# Mutating a minibinder against a Pseudomonadota alcohol dehydrogenase

The target is an alcohol dehydrogenase from Pseudomonadota, possibly a single domain of it.

Target sequence: MVMNVKGYAALAVKEDLVPHSFVRRDPREDDVVIDILYSGVCHSDIHNAYNDWGGAKYPMVPGHEIIGRVVHVGKSVTKFNVGDLAGVGCMVDSCQHCSACEQGLEQYCVEGNTLTYNDIDRHDGLPTFGGYSDKIVVTEKFCGEGS

Starting minibinder: GLRRERRLQRRIVRDVVRLLRERFGNRVEITADAYRDREGLQVVVFVKPRRGSDVRIDMYKVYEWLMRRLEKYRINLELWVGN

Every structure here, and every gain, loss or tie in binding, was computed rather than measured.

## Step 1: L77V and W80E

Together, L77V and W80E were predicted to diminish binding greatly. On the binder's third strand, L77 had only grazed target V41, whereas W80 had covered target Y38, S39, G40, E65, I66 and I67. The variant had no reliable pose. Placing an acid near target E65 may have hurt, but the two mutations' effects could not be separated.

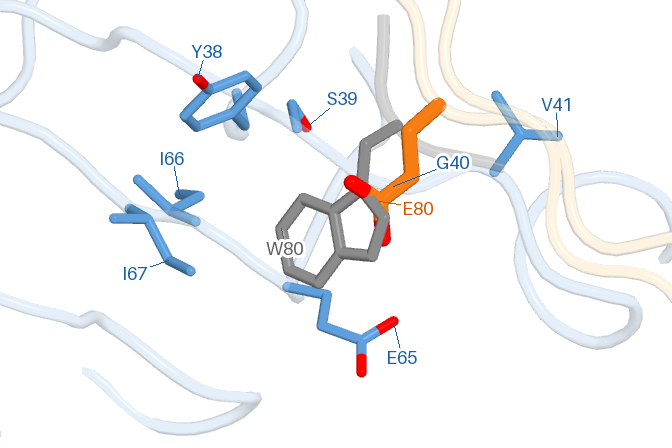
W80E, with the old side chain in gray, the new one in orange, and target residues including Y38, E65 and I67 in blue. Here and below, any dashes link polar atoms that lie close in one sampled model; the text counts only contacts that most of the models share.

## Step 2: G82M

The G82M variant was expected to be a weaker binder. This third-strand glycine had lightly touched target L37 and Y38, and with methionine the complex could not be modelled with confidence. Perhaps the site lacked room for a long side chain.

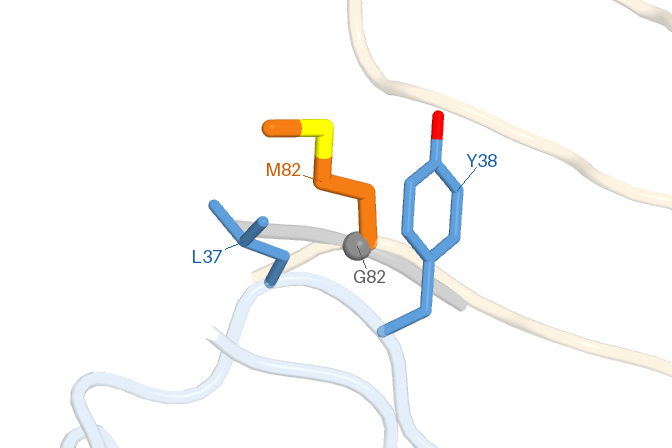
G82M beside target L37 and Y38.

## Step 3: L77E

L77E was predicted to diminish binding sharply. No dependable pose emerged, and losing leucine's faint contact with target V41 hardly explained so large a drop. The charge may instead have disturbed the binder's own fold.

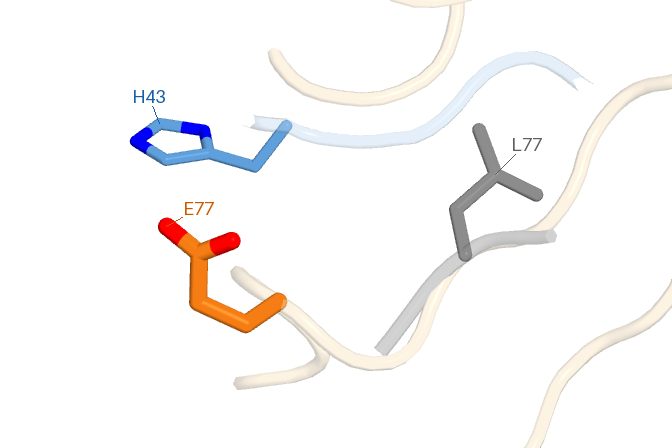
L77E near target H43, with the variant overlaid on the earlier design's pose.

## Step 4: W80Y

W80Y left predicted binding about the same. Tyrosine kept the contacts with target Y38, G40, E65 and I67, though not S39 or I66, suggesting that a smaller aromatic ring could do much of tryptophan's job. The parent sequence kept W80.

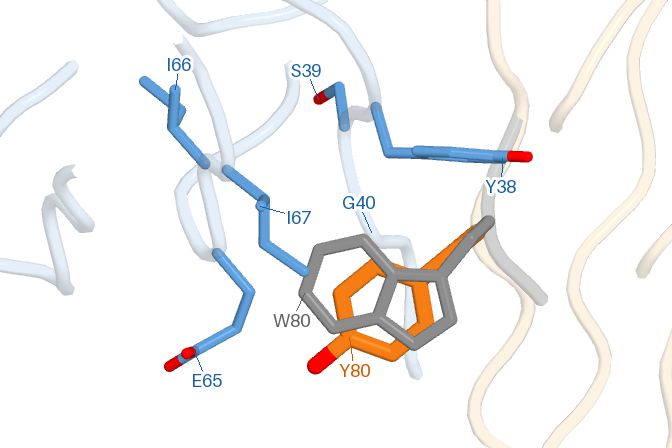
W80Y against target Y38, G40, E65 and I67.

## Step 5: N83V

N83V was predicted to boost binding. In the binder's terminal loop, asparagine had hydrogen-bonded to the backbone of target I36. Valine instead nestled against target Y8, Y132, S133 and D134, and nonpolar packing beside the tyrosines was probably worth more than the lost bond. This variant became the parent sequence.

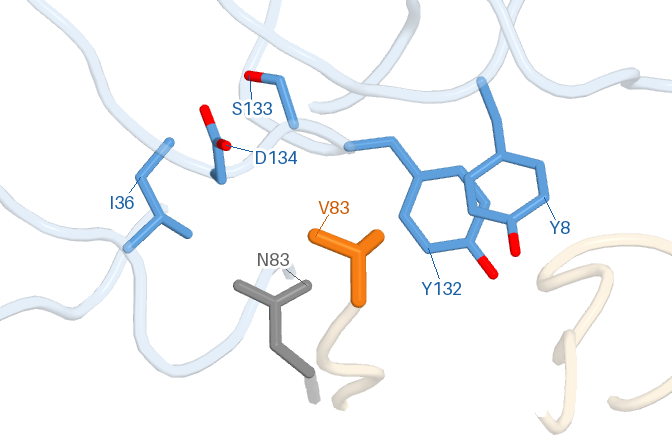
N83V among target Y8, I36, Y132, S133 and D134.

## Step 6: W80V

With W80V, the design was expected to be a much weaker binder. Valine reached only target Y38, giving up S39, G40, E65 and I67. Since tyrosine had been tolerated, the position seemed to need a broad ring, which a small hydrophobic group could not replace.

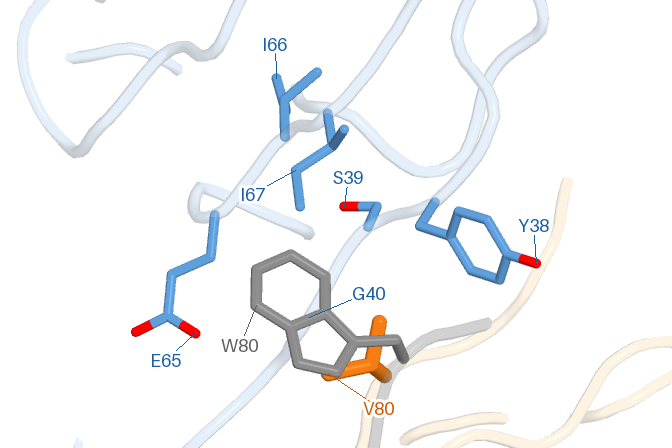
W80V with target Y38, S39, G40, E65 and I67.

## Step 7: L79T

Predicted binding held steady with L79T. Like leucine, threonine on the third strand rested against target V41 and formed a backbone hydrogen bond with it. Such strand pairing uses main-chain atoms, which may explain the tolerance. L79 stayed in the parent sequence.

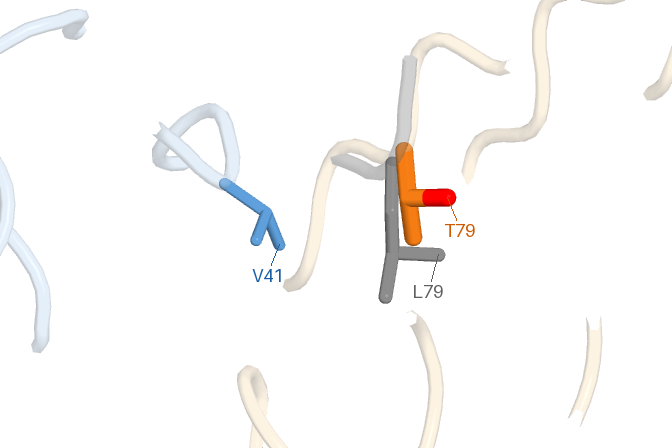
L79T next to target V41.

## Step 8: M59Y and V81L

Combining M59Y with V81L was predicted to diminish binding severely. From the binder's second helix, M59 had packed against target L17, V41 and Y132, but tyrosine only brushed Y8 and V41. On the third strand, leucine preserved the backbone bond to target S39 while its side chain shifted from Y132 to V41. Either bulkier residue could have spoiled the fit.

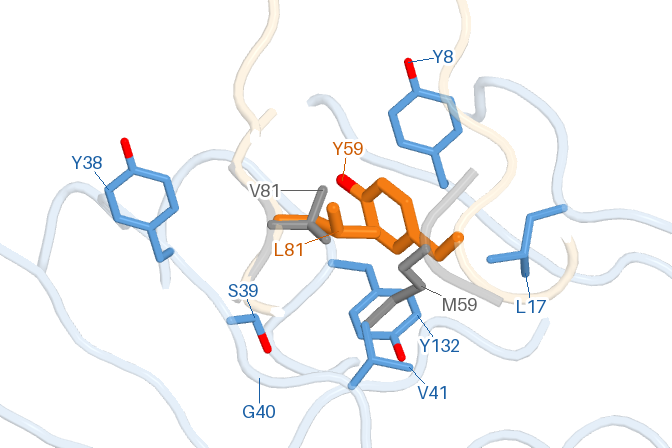
M59Y and V81L around target Y8, L17, S39, V41 and Y132.

## Step 9: L79H

L79H was expected to give a weaker binder. Histidine retained both the backbone bond and the packing with target V41, so those contacts did not explain the decline. A polar ring may have suited this spot less well than leucine or the compact threonine.

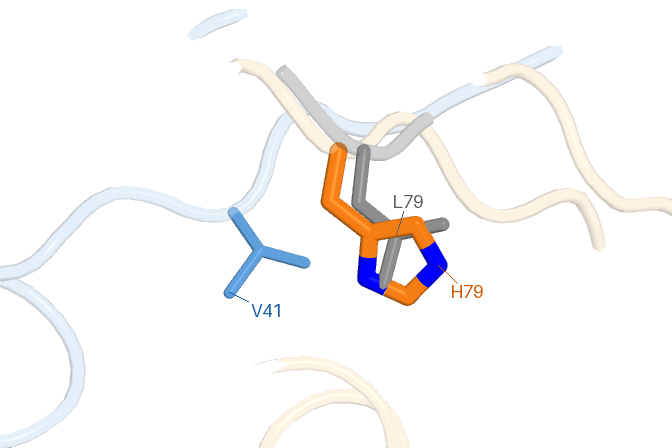
L79H alongside target V41.

## Step 10: M59Q

M59Q was predicted to diminish binding. Glutamine still met target V41 and Y132 but lost L17. Although similar in length to methionine, it ends in a polar amide, probably a poor match for these hydrophobic neighbours.

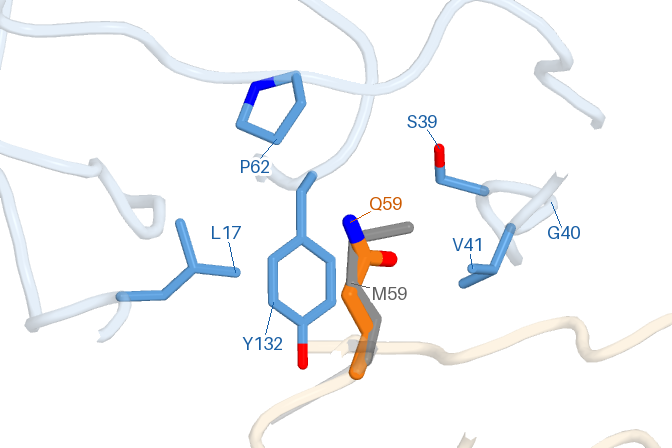
M59Q facing target L17, V41 and Y132.

## Step 11: V81D

A far weaker binder was expected from V81D. Valine had paired with the backbone of target S39 and leaned on Y132, while the aspartate variant had no trustworthy pose. Aspartate is a poor strand former and costly to bury, and either property could have undermined the pairing.

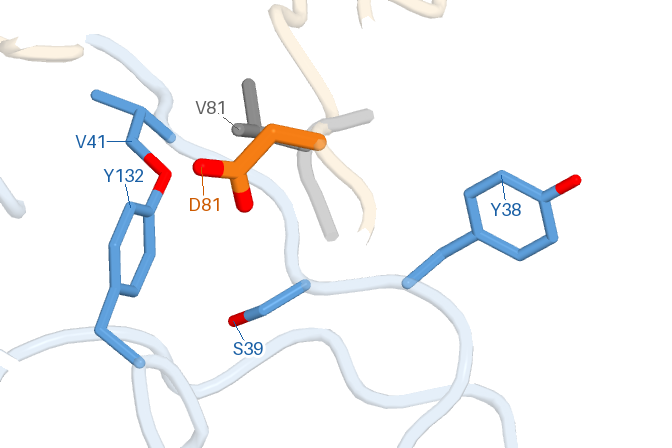
V81D near target Y38, S39, V41 and Y132.

## Step 12: M59S

M59S was predicted to diminish binding. Serine gained a hydrogen bond to target Y132 but could not reach L17 or V41. As with glutamine, a polar group seemed a poor substitute for hydrophobic packing.

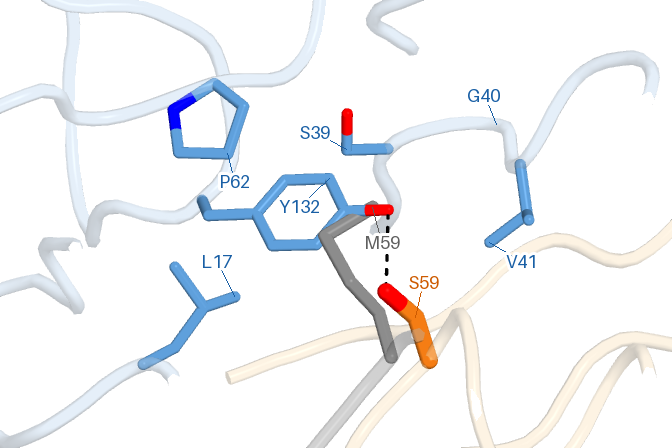
M59S with target L17, V41 and Y132.

## Step 13: Y60L

The Y60L variant was expected to be a stronger binder. On the second helix, tyrosine had contacted target L17, D45, I46, A49 and P62 and hydrogen-bonded to the D45 backbone. Leucine touched only D45, so the contacts did not account for the gain, though tyrosine's hydroxyl may have been awkward to accommodate. L60 joined V83 in the parent sequence.

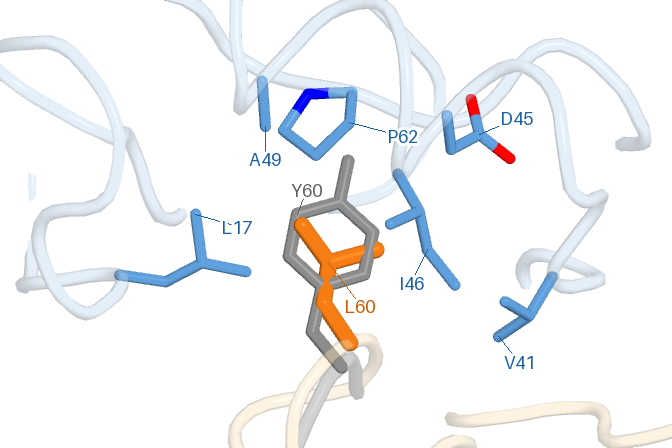
Y60L among target L17, D45, I46, A49 and P62.

## Step 14: R56K and L79M

The pair R56K and L79M made little difference to predicted binding. In a binder loop, arginine had lain against target Y8 and P19, whereas lysine merely skimmed Y8. Methionine reproduced leucine's backbone bond and packing with target V41, consistent with some latitude at position 79. Neither mutation was kept.

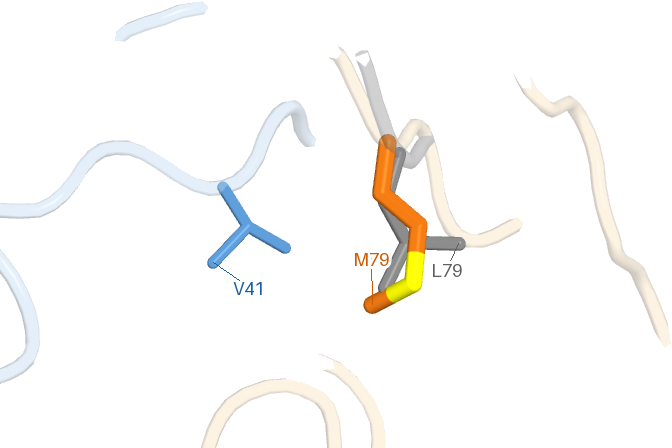
L79M beside target V41.

## Step 15: M59I and L60F

M59I and L60F were jointly predicted to boost binding. Isoleucine held on to target V41 and Y132 and traded S39 for Y8 and L17. Phenylalanine reached beyond target D45 to L17, I46, A49 and Y132, offering an aromatic ring without a hydroxyl. Binder D58 also no longer sat close to the like-charged target D16. Fuller hydrophobic packing probably helped, though neither mutation could be credited alone. Both entered the parent sequence.

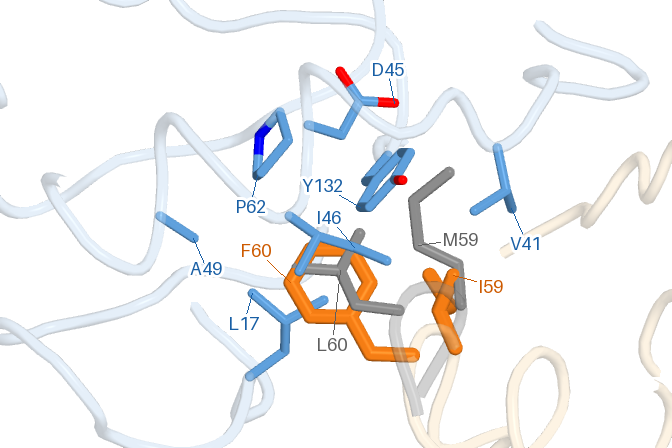
M59I and L60F against target L17, V41, I46, A49 and Y132.

## Step 16: E64S and W80Y

The design carrying E64S and W80Y was expected to be a much weaker binder. On the second helix, glutamate had been in marginal contact with target Y50, and serine was equally peripheral to I46 and Y50. Tyrosine matched tryptophan's contacts. Because W80Y had been neutral in an earlier parent sequence, suspicion fell on E64S.

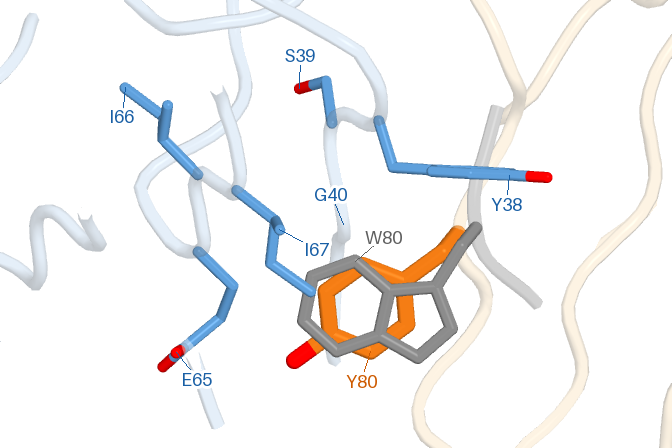
W80Y over target Y38, S39, G40, E65 and I67.

## Step 17: R56P and F60I

R56P with F60I was predicted to diminish binding. Proline kept target Y8 but lost arginine's packing with V18 and P19 and its hydrogen bond to the L17 backbone. Isoleucine retained only target L17 and I46 from phenylalanine's patch. Either loss might have been responsible.

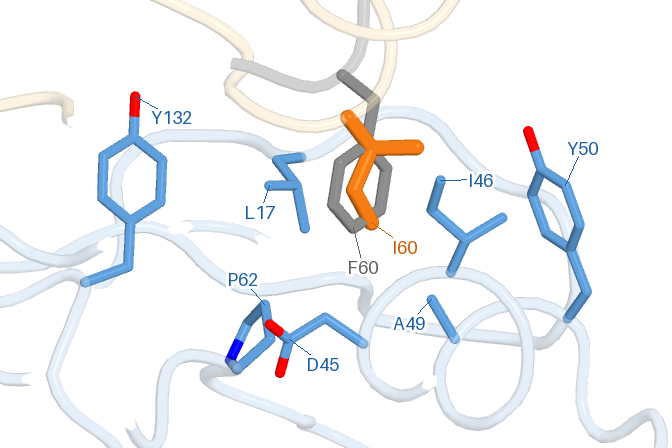
F60I with target L17, D45, I46, A49 and Y132.

## Step 18: F60Y and Y63E

Introducing F60Y and Y63E was predicted to diminish binding steeply. Tyrosine at 60 regained target P62 and the D45 backbone bond but lost A49 and Y132. Further along the helix, Y63 had packed against target V41 and H43 and hydrogen-bonded to H43, whereas glutamate kept only V41. The returning hydroxyl, the missing ring at 63, or both may have hurt.

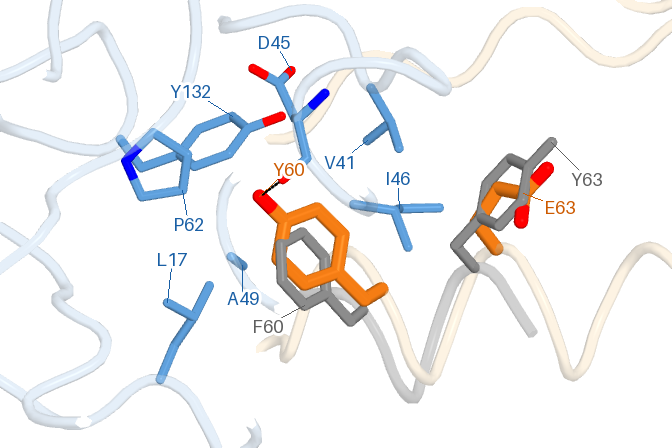
F60Y and Y63E near target L17, V41, D45, I46 and P62.

## Step 19: E64S

On its own, E64S was expected to make a far weaker binder, enough to account for step 16. Swapping a glancing contact with target Y50 for one with I46 explained little. However, binder I59 lost target L17, F60 lost Y132, and Y63 lost its hydrogen bond to H43, while binder D58 again approached target D16. Serine favors helices less than glutamate does and may have unsettled this one.

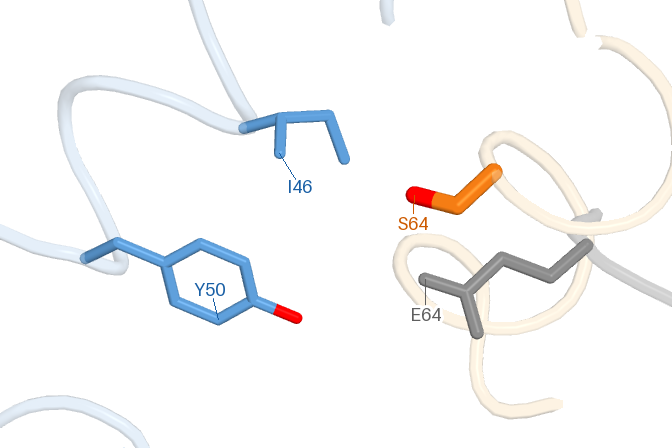
E64S near target I46 and Y50.

## What the target wants

The best design came from step 15. It differed from the start by M59I, Y60F and N83V, had a confidently modelled interface, and was expected to be a much stronger binder.

Final sequence: GLRRERRLQRRIVRDVVRLLRERFGNRVEITADAYRDREGLQVVVFVKPRRGSDVRIDIFKVYEWLMRRLEKYRINLELWVGV

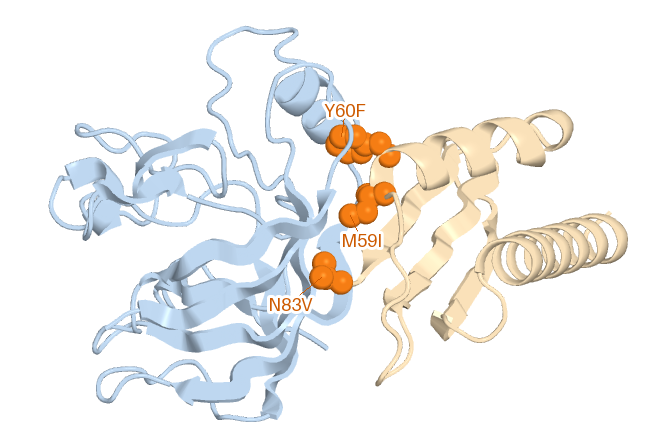
The final complex, with the target in pale blue, the binder in pale orange, and side chains that differ from the start as orange spheres.

The predictions favored a binder strand paired with the target's backbone, with positions 79 and 81 bonding to target V41 and S39. Leucine, threonine or methionine served at 79, and valine at 81. Position 80 needed a broad aromatic ring over target Y38, G40, E65 and I67, while valine at 83 suited target Y8 and Y132.

On the second helix, they favored hydrophobic residues at 59 and 60, best of all isoleucine with phenylalanine, against target L17, V41, I46 and Y132. The best design also retained binder Y63 against target H43, a salt bridge from binder K61 to target D16, and E64, which mattered despite its minimal contact.

The substitutions they disfavored were acids at strand positions 77 and 81, histidine at 79, valine at 80, methionine at 82, polar residues at 59 and serine at 64. Tyrosine at 60 also fared worse than leucine, despite touching more of the target.